The starting design was a 67-residue minibinder directed at an Omp16-like outer membrane lipoprotein from Bacteroidota.

Target sequence, possibly a single domain of the protein: MKTSLFQTAALSLALVATGVNAYHTAPAIAAISKAKNLKNTDAEAAVIDRLEYDFAKATIRDDYYQDLDQLASTIVNEKYAISLRGHADSIGNYVANWKLSDKRALEVKEYLVQKGVDEKRIVTTPYGSTEPIATNKTPEGRQKNRRVEVKLRKLNE

Starting binder sequence: MLRARIEIRIKIKNKPQPIWVSVSGVSFELKSPESLAEYISEAIKVMAEFFPLDDEDAEVEVEVKEV

The predicted pose of the binder on its target:
Amino acid sequence: MKTSLFQTAALSLALVATGVNAYHTAPAIAAISKAKNLKNTDAEAAVIDRLEYDFAKATIRDDYYQDLDQLASTIVNEKYAISLRGHADSIGNYVANWKLSDKRALEVKEYLVQKGVDEKRIVTTPYGSTEPIATNKTPEGRQKNRRVEVKLRKLNE
Amino acid sequence: MLRARIEIRIKIKNKPQPIWVSVSGVSFELKSPESLAEYISEAIKVMAEFFPLDDEDAEVEVEVKEV
């Protein structure tokens, strides 16, 4: 059984900051090993699991802010981590869709941080247009694809 | 005062597209190499809640950018 799961992990840090010494990656590797011992706790507090967006916009629709406020309170009070997974429809090129999906996820993150969520508890992942959940050939399908997906995990320990 | 943005990226092989996951702070006052290591360690723990970092297909890249 392999115990090292990051065969190509390069945790060497090249810091541009002045005065920073060479950095050891042992604490990061230890954190990865401890994460293996953490069983996923499927505590799902699903006030909101998806935000939809207008074409080419990263603006959070007004209808979501109350749900986001409740989500932020849950994360703060219950020690959750949150994954925000940004998506775009297929209109536009790959780079533009990747950047748009990133911006969508980041704007939700920034709102949650404004509401008191620790940024270290928030993971963002831009998917661009690579993970559609509906056809891109209709306006209705594209609307479903323009989204940020929300996943919660309760932090153990 | 020196500030850093830390971007931790995970590349998972055996997918049609690499999955890039980011945990970054808006700002982080860099006090010492040890405080940076602690920050990265905490970020990786959070990433591990959502992505199988113990998978032999995962590759972790860490990028620190000066703000």

All structures and outcomes were computed rather than measured, with differences in binding inferred from how a structure prediction model scored each variant's interface.

The binder engaged the target mainly through its second strand and its helix. On the strand, Ser22 paired backbone to backbone with target Thr124, and Ser24 made a backbone hydrogen bond to target Lys109. On the helix, Phe50 lay across the target's strands, among Ala81, Ile82, Ser83, Val123, Lys151, Leu152 and Arg153. Binder Val46 rested against target Arg121 and Val123, while binder Tyr39 and Glu42 met target Lys120, the latter through a salt bridge. Each trial changed the incumbent, the best binder up to that point.

## Trial 1

Changing alanine 37 to lysine, lysine 45 to glutamate and aspartate 55 to alanine left predicted affinity about the same. In a shifted pose, binder Lys37 reached target Pro27, Glu45 formed a salt bridge with target Lys34, and Ala55 grazed target Ile32. The new charge pair brought no net benefit, perhaps because water competes for surface charges, and the starting design was kept.

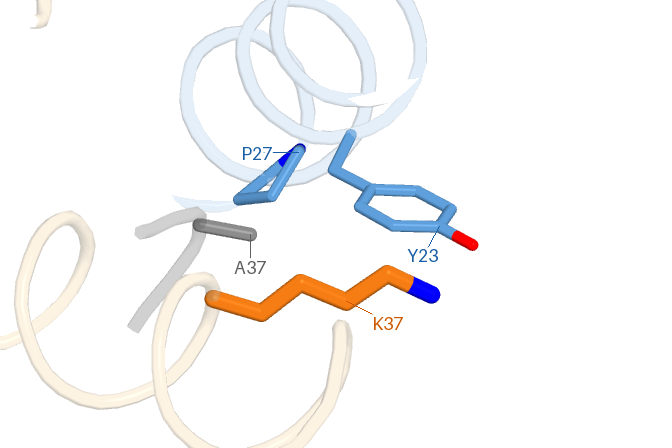
Alanine 37 to lysine, with the old side chain in gray, the new one in orange, and target Tyr23 and Pro27 in blue. Dashes in these pictures mark polar contacts in a single prediction; the text counts only contacts that most of the models share.

## Trial 2

Alanine 37 to glutamine produced neither a predicted gain nor a loss. The pose moved, but neither side chain held a steady contact with the target from this helix position.

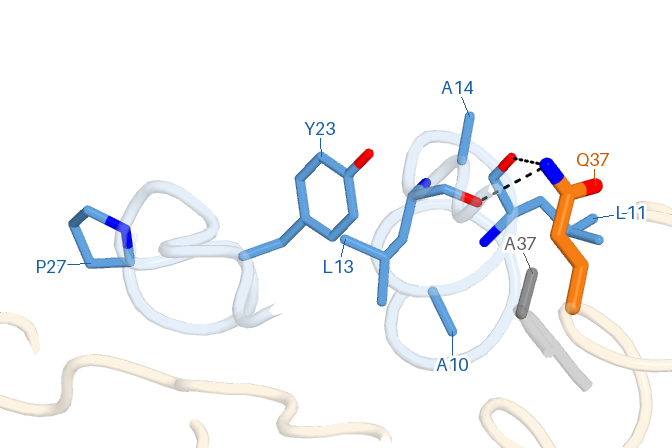
Alanine 37 to glutamine, shown with target Ala10, Leu11, Ala14, Tyr23 and Pro27.

## Trial 3

With glutamate 49 to tyrosine, phenylalanine 50 to serine and valine 60 to phenylalanine, predicted affinity fell. The variant could not be placed reliably on the target. Binder Glu49 had lain against target Arg153 and Leu155, and Val60 had only brushed target Phe6 and Ala10. Replacing the broadly packed Phe50 ring with a small polar group was a likely cause, although the trial did not isolate it.

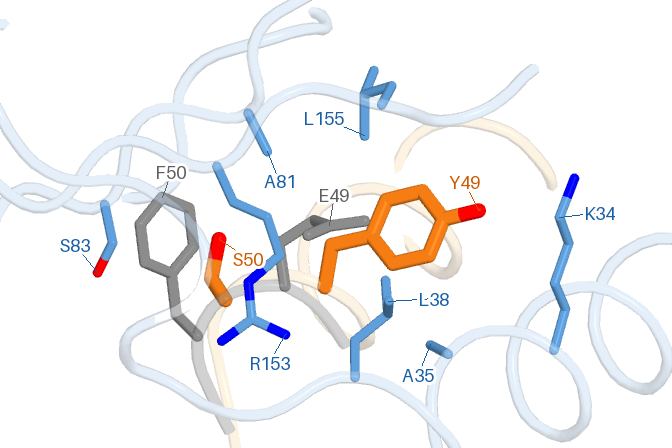
Phenylalanine 50 to serine and glutamate 49 to tyrosine, with target Ala81, Ser83, Arg153 and Leu155.

## Trial 4

A variant carrying leucine 2 to methionine and phenylalanine 50 to leucine was inferior by the score. Its placement was uncertain. Binder Leu2 had made no lasting target contact, which pointed toward position 50. Leucine is hydrophobic but lacks a flat ring, so hydrophobicity alone may have been insufficient on the target's strands.

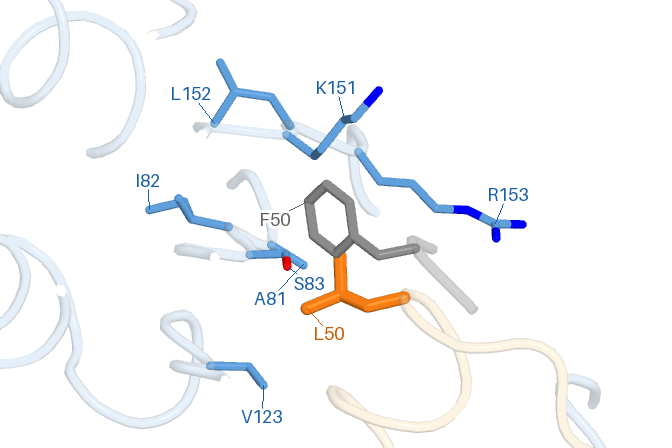
Phenylalanine 50 to leucine among target Ala81, Ser83, Val123, Lys151 and Arg153.

## Trial 5

Predicted affinity held steady after lysine 45 to glutamine and alanine 58 to glycine. Binder residue 45 exchanged packing against target Ala31 for a glancing contact with target Lys34, and loop residue 58 still skimmed target Gln7. Contacts appeared elsewhere, including a backbone hydrogen bond from binder Val26 to target Glu119, but the incumbent remained.

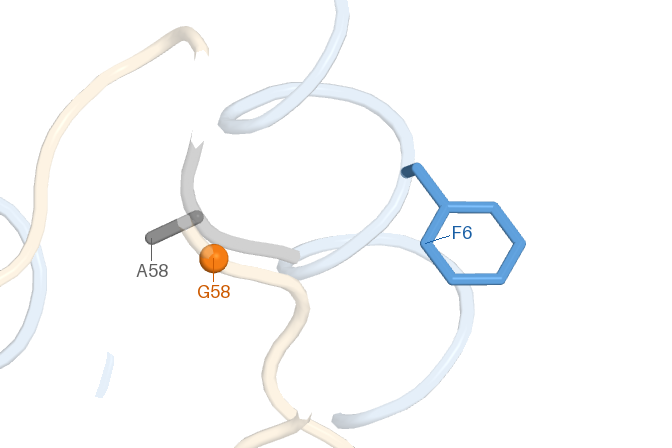
Alanine 58 to glycine, shown with target Phe6.

## Trial 6

Tyrosine 39 to leucine was about level with the incumbent by the score. The pose shifted, and leucine lay against target Lys120 as tyrosine had. This helix position apparently needed neither the ring nor the hydroxyl to meet the lysine.

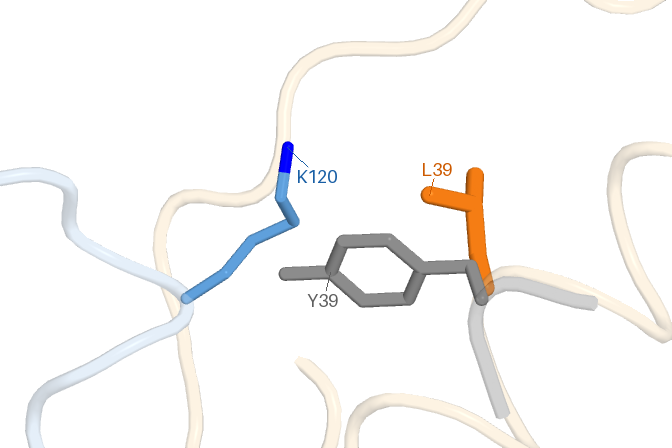
Tyrosine 39 to leucine beside target Lys120, with the old binder overlaid on the new pose.

## Trial 7

Changing lysine 13 to tyrosine made no appreciable difference to predicted affinity. Neither residue engaged the target consistently from this loop. As the pose adjusted, binder Lys45 left target Ala31 and binder Asp54 left target Lys36, suggesting that those contacts contributed little.

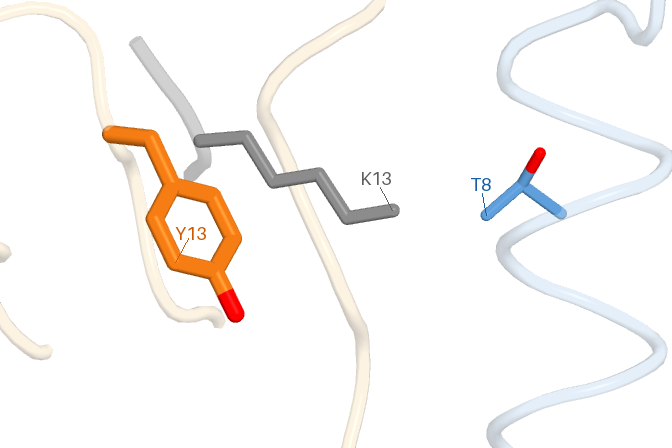
Lysine 13 to tyrosine, shown with target Thr8.

## Trial 8

Valine 46 to glutamine gave a predicted loss. Valine had fitted against target Arg121 and Val123, one helical turn from binder Phe50. No dependable pose emerged for the variant, but a polar amide would plausibly be costly to bury against a valine and the hydrocarbon portion of an arginine.

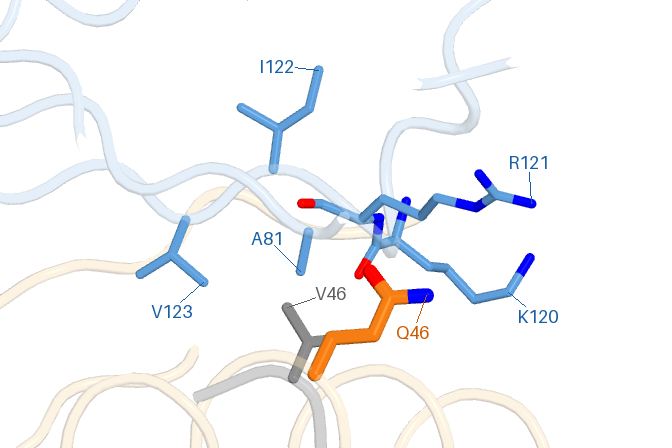
Valine 46 to glutamine, overlaid on the earlier pose, with target Ala81, Arg121 and Val123.

## Trial 9

After glycine 25 to histidine, predicted affinity was essentially unchanged. Glycine, on the binder's second strand, had been just within reach of target Glu119, and histidine made only marginal contact with target Lys109 and Glu119. The pose shifted and binder Asp54 lost target Lys36, while the added ring found no firm packing.

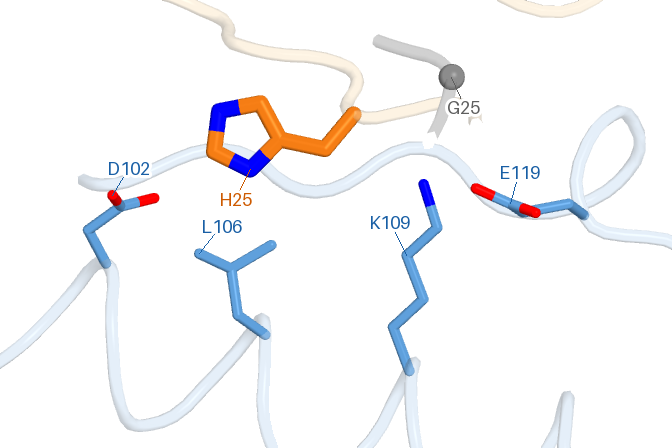
Glycine 25 to histidine, with target Asp102, Leu106, Lys109 and Glu119.

## Trial 10

Together, tyrosine 39 to lysine, valine 46 to isoleucine and aspartate 54 to glycine were neutral by the score. Binder Lys39 put a positive charge near target Lys120, Ile46 kept contact with target Val123, and Gly54 scarcely reached target Lys36. The shifted pose also brought binder Phe51 onto target Arg85 and binder Pro52 onto target Leu38. Repulsion may have offset useful packing, but the effects could not be separated.

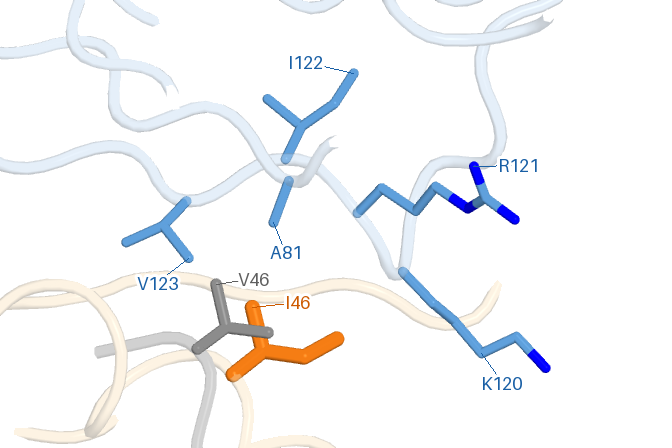
Valine 46 to isoleucine, with target Ala81, Lys120, Arg121 and Val123.

## Trial 11

Predicted affinity decreased with valine 46 to tryptophan. The model found no convincing arrangement for the complex. The indole was probably too bulky for the space beside target Arg121 and Val123. Considered with glutamine and isoleucine, it suggested a preference for a modestly sized aliphatic side chain.

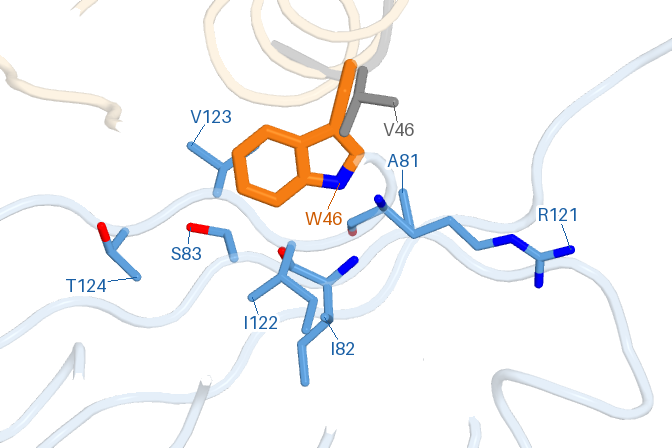
Valine 46 to tryptophan, overlaid on the earlier pose, with target Ala81, Ser83, Arg121 and Val123.

## Trial 12

Glutamate 42 to leucine, phenylalanine 50 to histidine and glutamate 56 to aspartate resulted in a predicted loss. The binding pose was unresolved. Leucine could not preserve the salt bridge from binder Glu42 to target Lys120, and histidine offered the target's strands a smaller, more polar ring. Either could have mattered, whereas binder Glu56 had had no regular partner on the target.

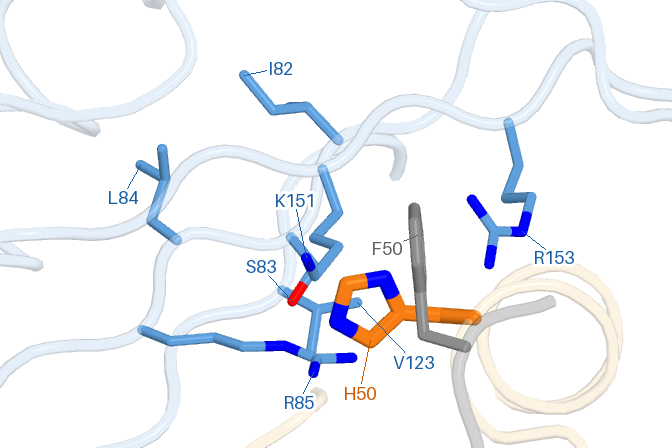
Phenylalanine 50 to histidine, overlaid on the earlier pose, with target Ser83, Arg85, Val123, Lys151 and Arg153.

## Trial 13

The combination of phenylalanine 51 to isoleucine, alanine 58 to serine and glutamate 59 to leucine was inferior by the score. It yielded no trustworthy pose. Binder Phe51 had lightly touched target Arg85, Val123, Thr125 and Tyr127, binder Ala58 had grazed target Gln7, and binder Glu59 had lacked a stable contact. Such faint contacts did not explain the result.

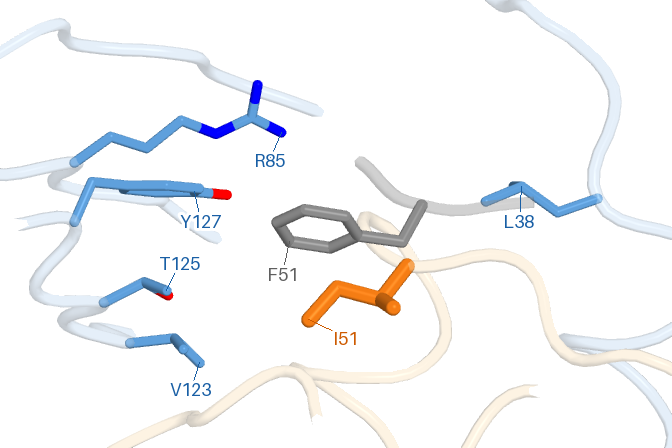
Phenylalanine 51 to isoleucine, with target Leu38, Arg85, Val123, Thr125 and Tyr127.

## Trial 14

Predicted affinity stayed about where it was with glutamate 56 to aspartate and valine 64 to phenylalanine. Binder Asp56 brushed target Thr3, while residue 64, on the third strand, traded a slight contact with target Ala14 for one with target Val20. The pose moved, separating binder Val21 from target Val123 and binder Asp54 from target Lys36. The starting design was still the incumbent.

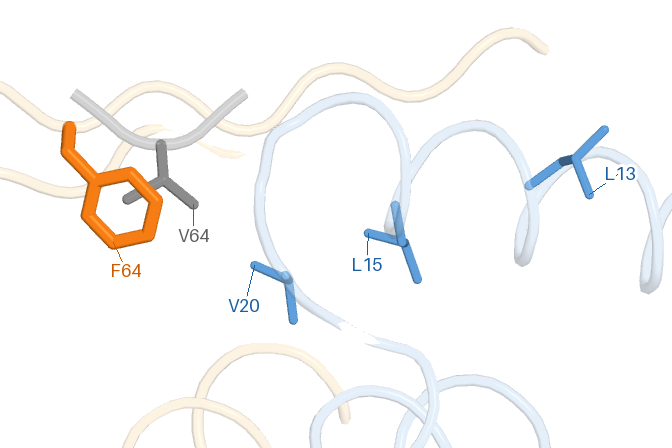
Valine 64 to phenylalanine, with target Leu13, Leu15 and Val20.

## Trial 15

Valine 21 to proline and valine 46 to isoleucine produced a large predicted gain, and both were carried forward. Binder Pro21 retained valine's contact with target Thr125 but gave up target Val123. Binder Ile46 also left Val123, keeping target Arg121 and reaching target Ala81 and Leu155. In the shifted pose, binder Asn14 hydrogen-bonded to target Glu131 and binder Pro16 settled on target Thr130, although binder Arg5 approached the like-charged target Lys109.

Proline may have stiffened the loop leading into the second strand, while isoleucine filled more space beneath the helix. Isoleucine had also appeared in the neutral tenth trial, and neither change could be credited alone.

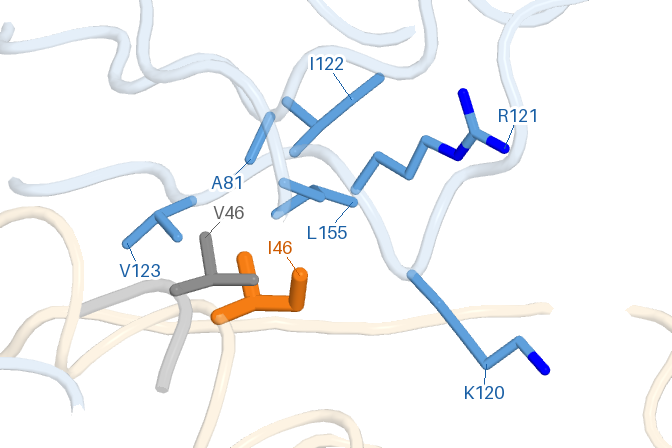
Valine 46 to isoleucine, with target Ala81, Arg121, Val123 and Leu155.

## Trial 16

Against the new incumbent, serine 41 to isoleucine and isoleucine 44 to arginine made predicted affinity fall sharply. Neither helix position had a persistent target contact in the incumbent or the variant, so local contacts offered no explanation. The effect may have been indirect: the pose shifted, bringing binder Trp20 onto target Trp98 but detaching binder Asn14 and Pro16 from target Glu131 and Thr130.

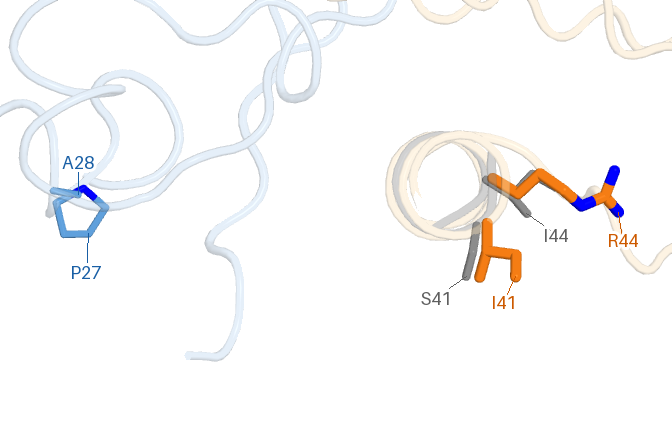
Isoleucine 44 to arginine and serine 41 to isoleucine, with target Pro27 and Ala28.

## Trial 17

Serine 24 to isoleucine caused a large predicted loss. Serine had hydrogen-bonded to target Lys109, whereas isoleucine only skimmed target Val123 and Thr124, and the binder adopted a different pose. In this sequence, the hydroxyl may have helped hold the end of the second strand in place.

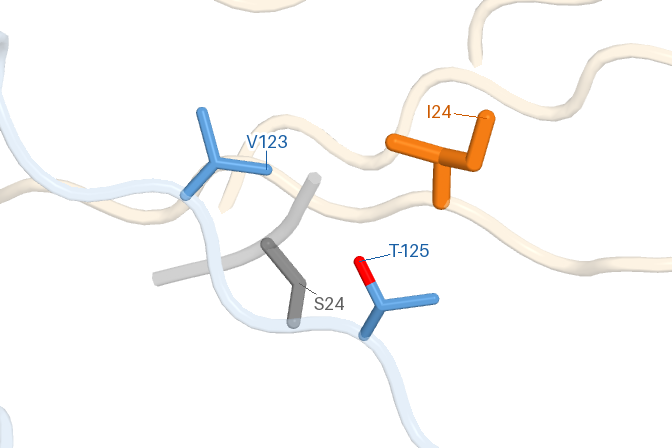
Serine 24 to isoleucine, with target Val123 and Thr125 and the old binder overlaid on the new pose.

## Trial 18

Predicted affinity rose with valine 26 to serine, and the variant became the incumbent. This loop residue kept its backbone hydrogen bond to target Glu119 and added a further hydrogen bond to it. A hydroxyl suits a carboxylate better than valine's methyl groups do, which probably contributed. The accompanying shift also drew binder Arg5 away from target Lys109, possibly easing repulsion, and parted binder Gln17 from target Tyr94.

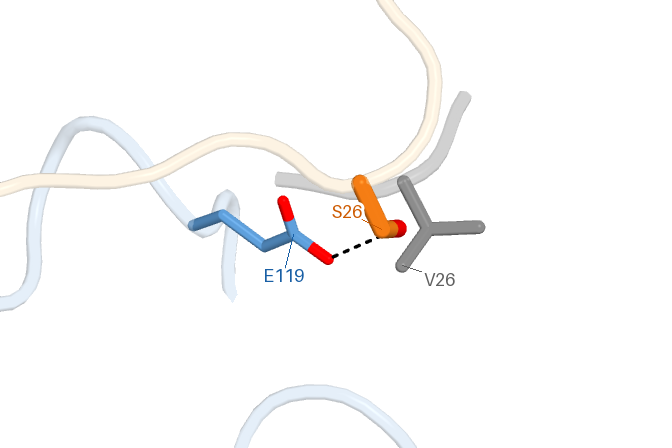
Valine 26 to serine beside target Glu119.

## Trial 19

A variant combining serine 24 to isoleucine, glycine 25 to leucine and glutamate 63 to serine was superior by the score and replaced the incumbent. Binder Ile24 lost serine's side-chain hydrogen bond to target Lys109 but kept the backbone one. Binder Leu25 lay against target Glu119 and Lys120, where glycine had hardly made contact. Binder Ser63 gave up backbone pairing with target Asn21 and only brushed target Ala22, while binder Ile46 exchanged target Ala81 for Lys120.

Isoleucine 24 had been harmful alone in the seventeenth trial. Here, packing by binder Leu25 and the inherited Ser26 hydrogen bond may have secured the strand enough to make the hydroxyl at position 24 dispensable, although the contributions were not isolated.

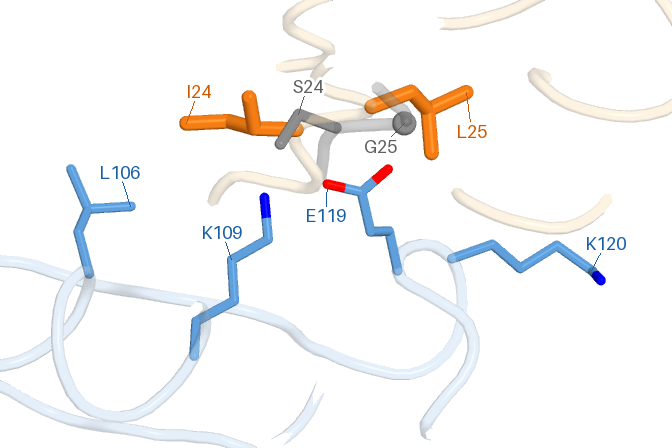
Serine 24 to isoleucine and glycine 25 to leucine, with target Leu106, Lys109, Glu119 and Lys120.

## The final design and the target's preferences

The best design came from the nineteenth trial and was far superior to the start by the score. It carried Pro21, Ile24, Leu25, Ser26, Ile46 and Ser63, and its interface was predicted with confidence.

Final binder sequence: MLRARIEIRIKIKNKPQPIWPSVILSSFELKSPESLAEYISEAIKIMAEFFPLDDEDAEVEVSVKEV

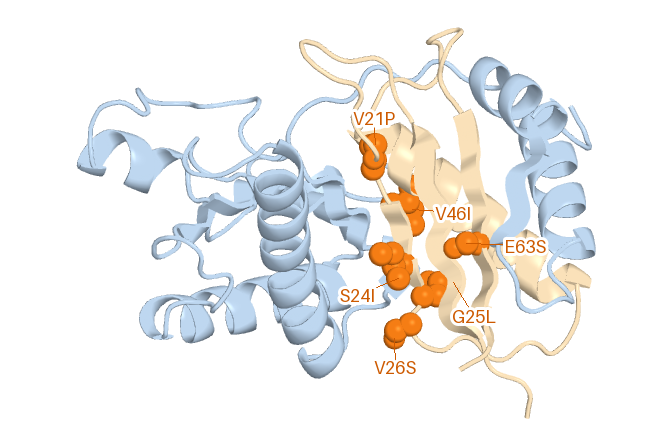
The whole final complex, with the target in pale blue, the binder in pale orange and side chains that differ from the start as orange spheres.

The predictions favored a binder helix presenting well-fitted hydrophobic side chains to the target's strands. They supported phenylalanine at binder position 50, against target Ala81 to Ser83, Val123 and Lys151 to Arg153, and a branched aliphatic residue at position 46, beside target Arg121. Glutamine and tryptophan at 46 each lowered predicted affinity. So did every variant with serine, leucine or histidine at 50, though always alongside other changes.

Along the binder's second strand, the favored arrangement kept the backbone pairing of Ser22 with target Thr124 and placed a small hydrogen-bond donor at position 26, facing target Glu119. Binder Pro21 on target Thr125 and binder Leu25 on target Glu119 and Lys120 each belonged to a favorable combination. The interface extended through binder Asn14 and Pro16, on target Glu131 and Thr130, and through backbone pairing of binder Val62 and Val64 with target Tyr23 and Asn21.

The changes tried at binder positions 13, 37, 39 and 45 offered little. The predictions favored avoiding loss of the Phe50 ring, a polar or oversized residue at 46, the pairing of Ile41 with Arg44, and isoleucine at 24 without support from neighboring residues such as Leu25 and Ser26.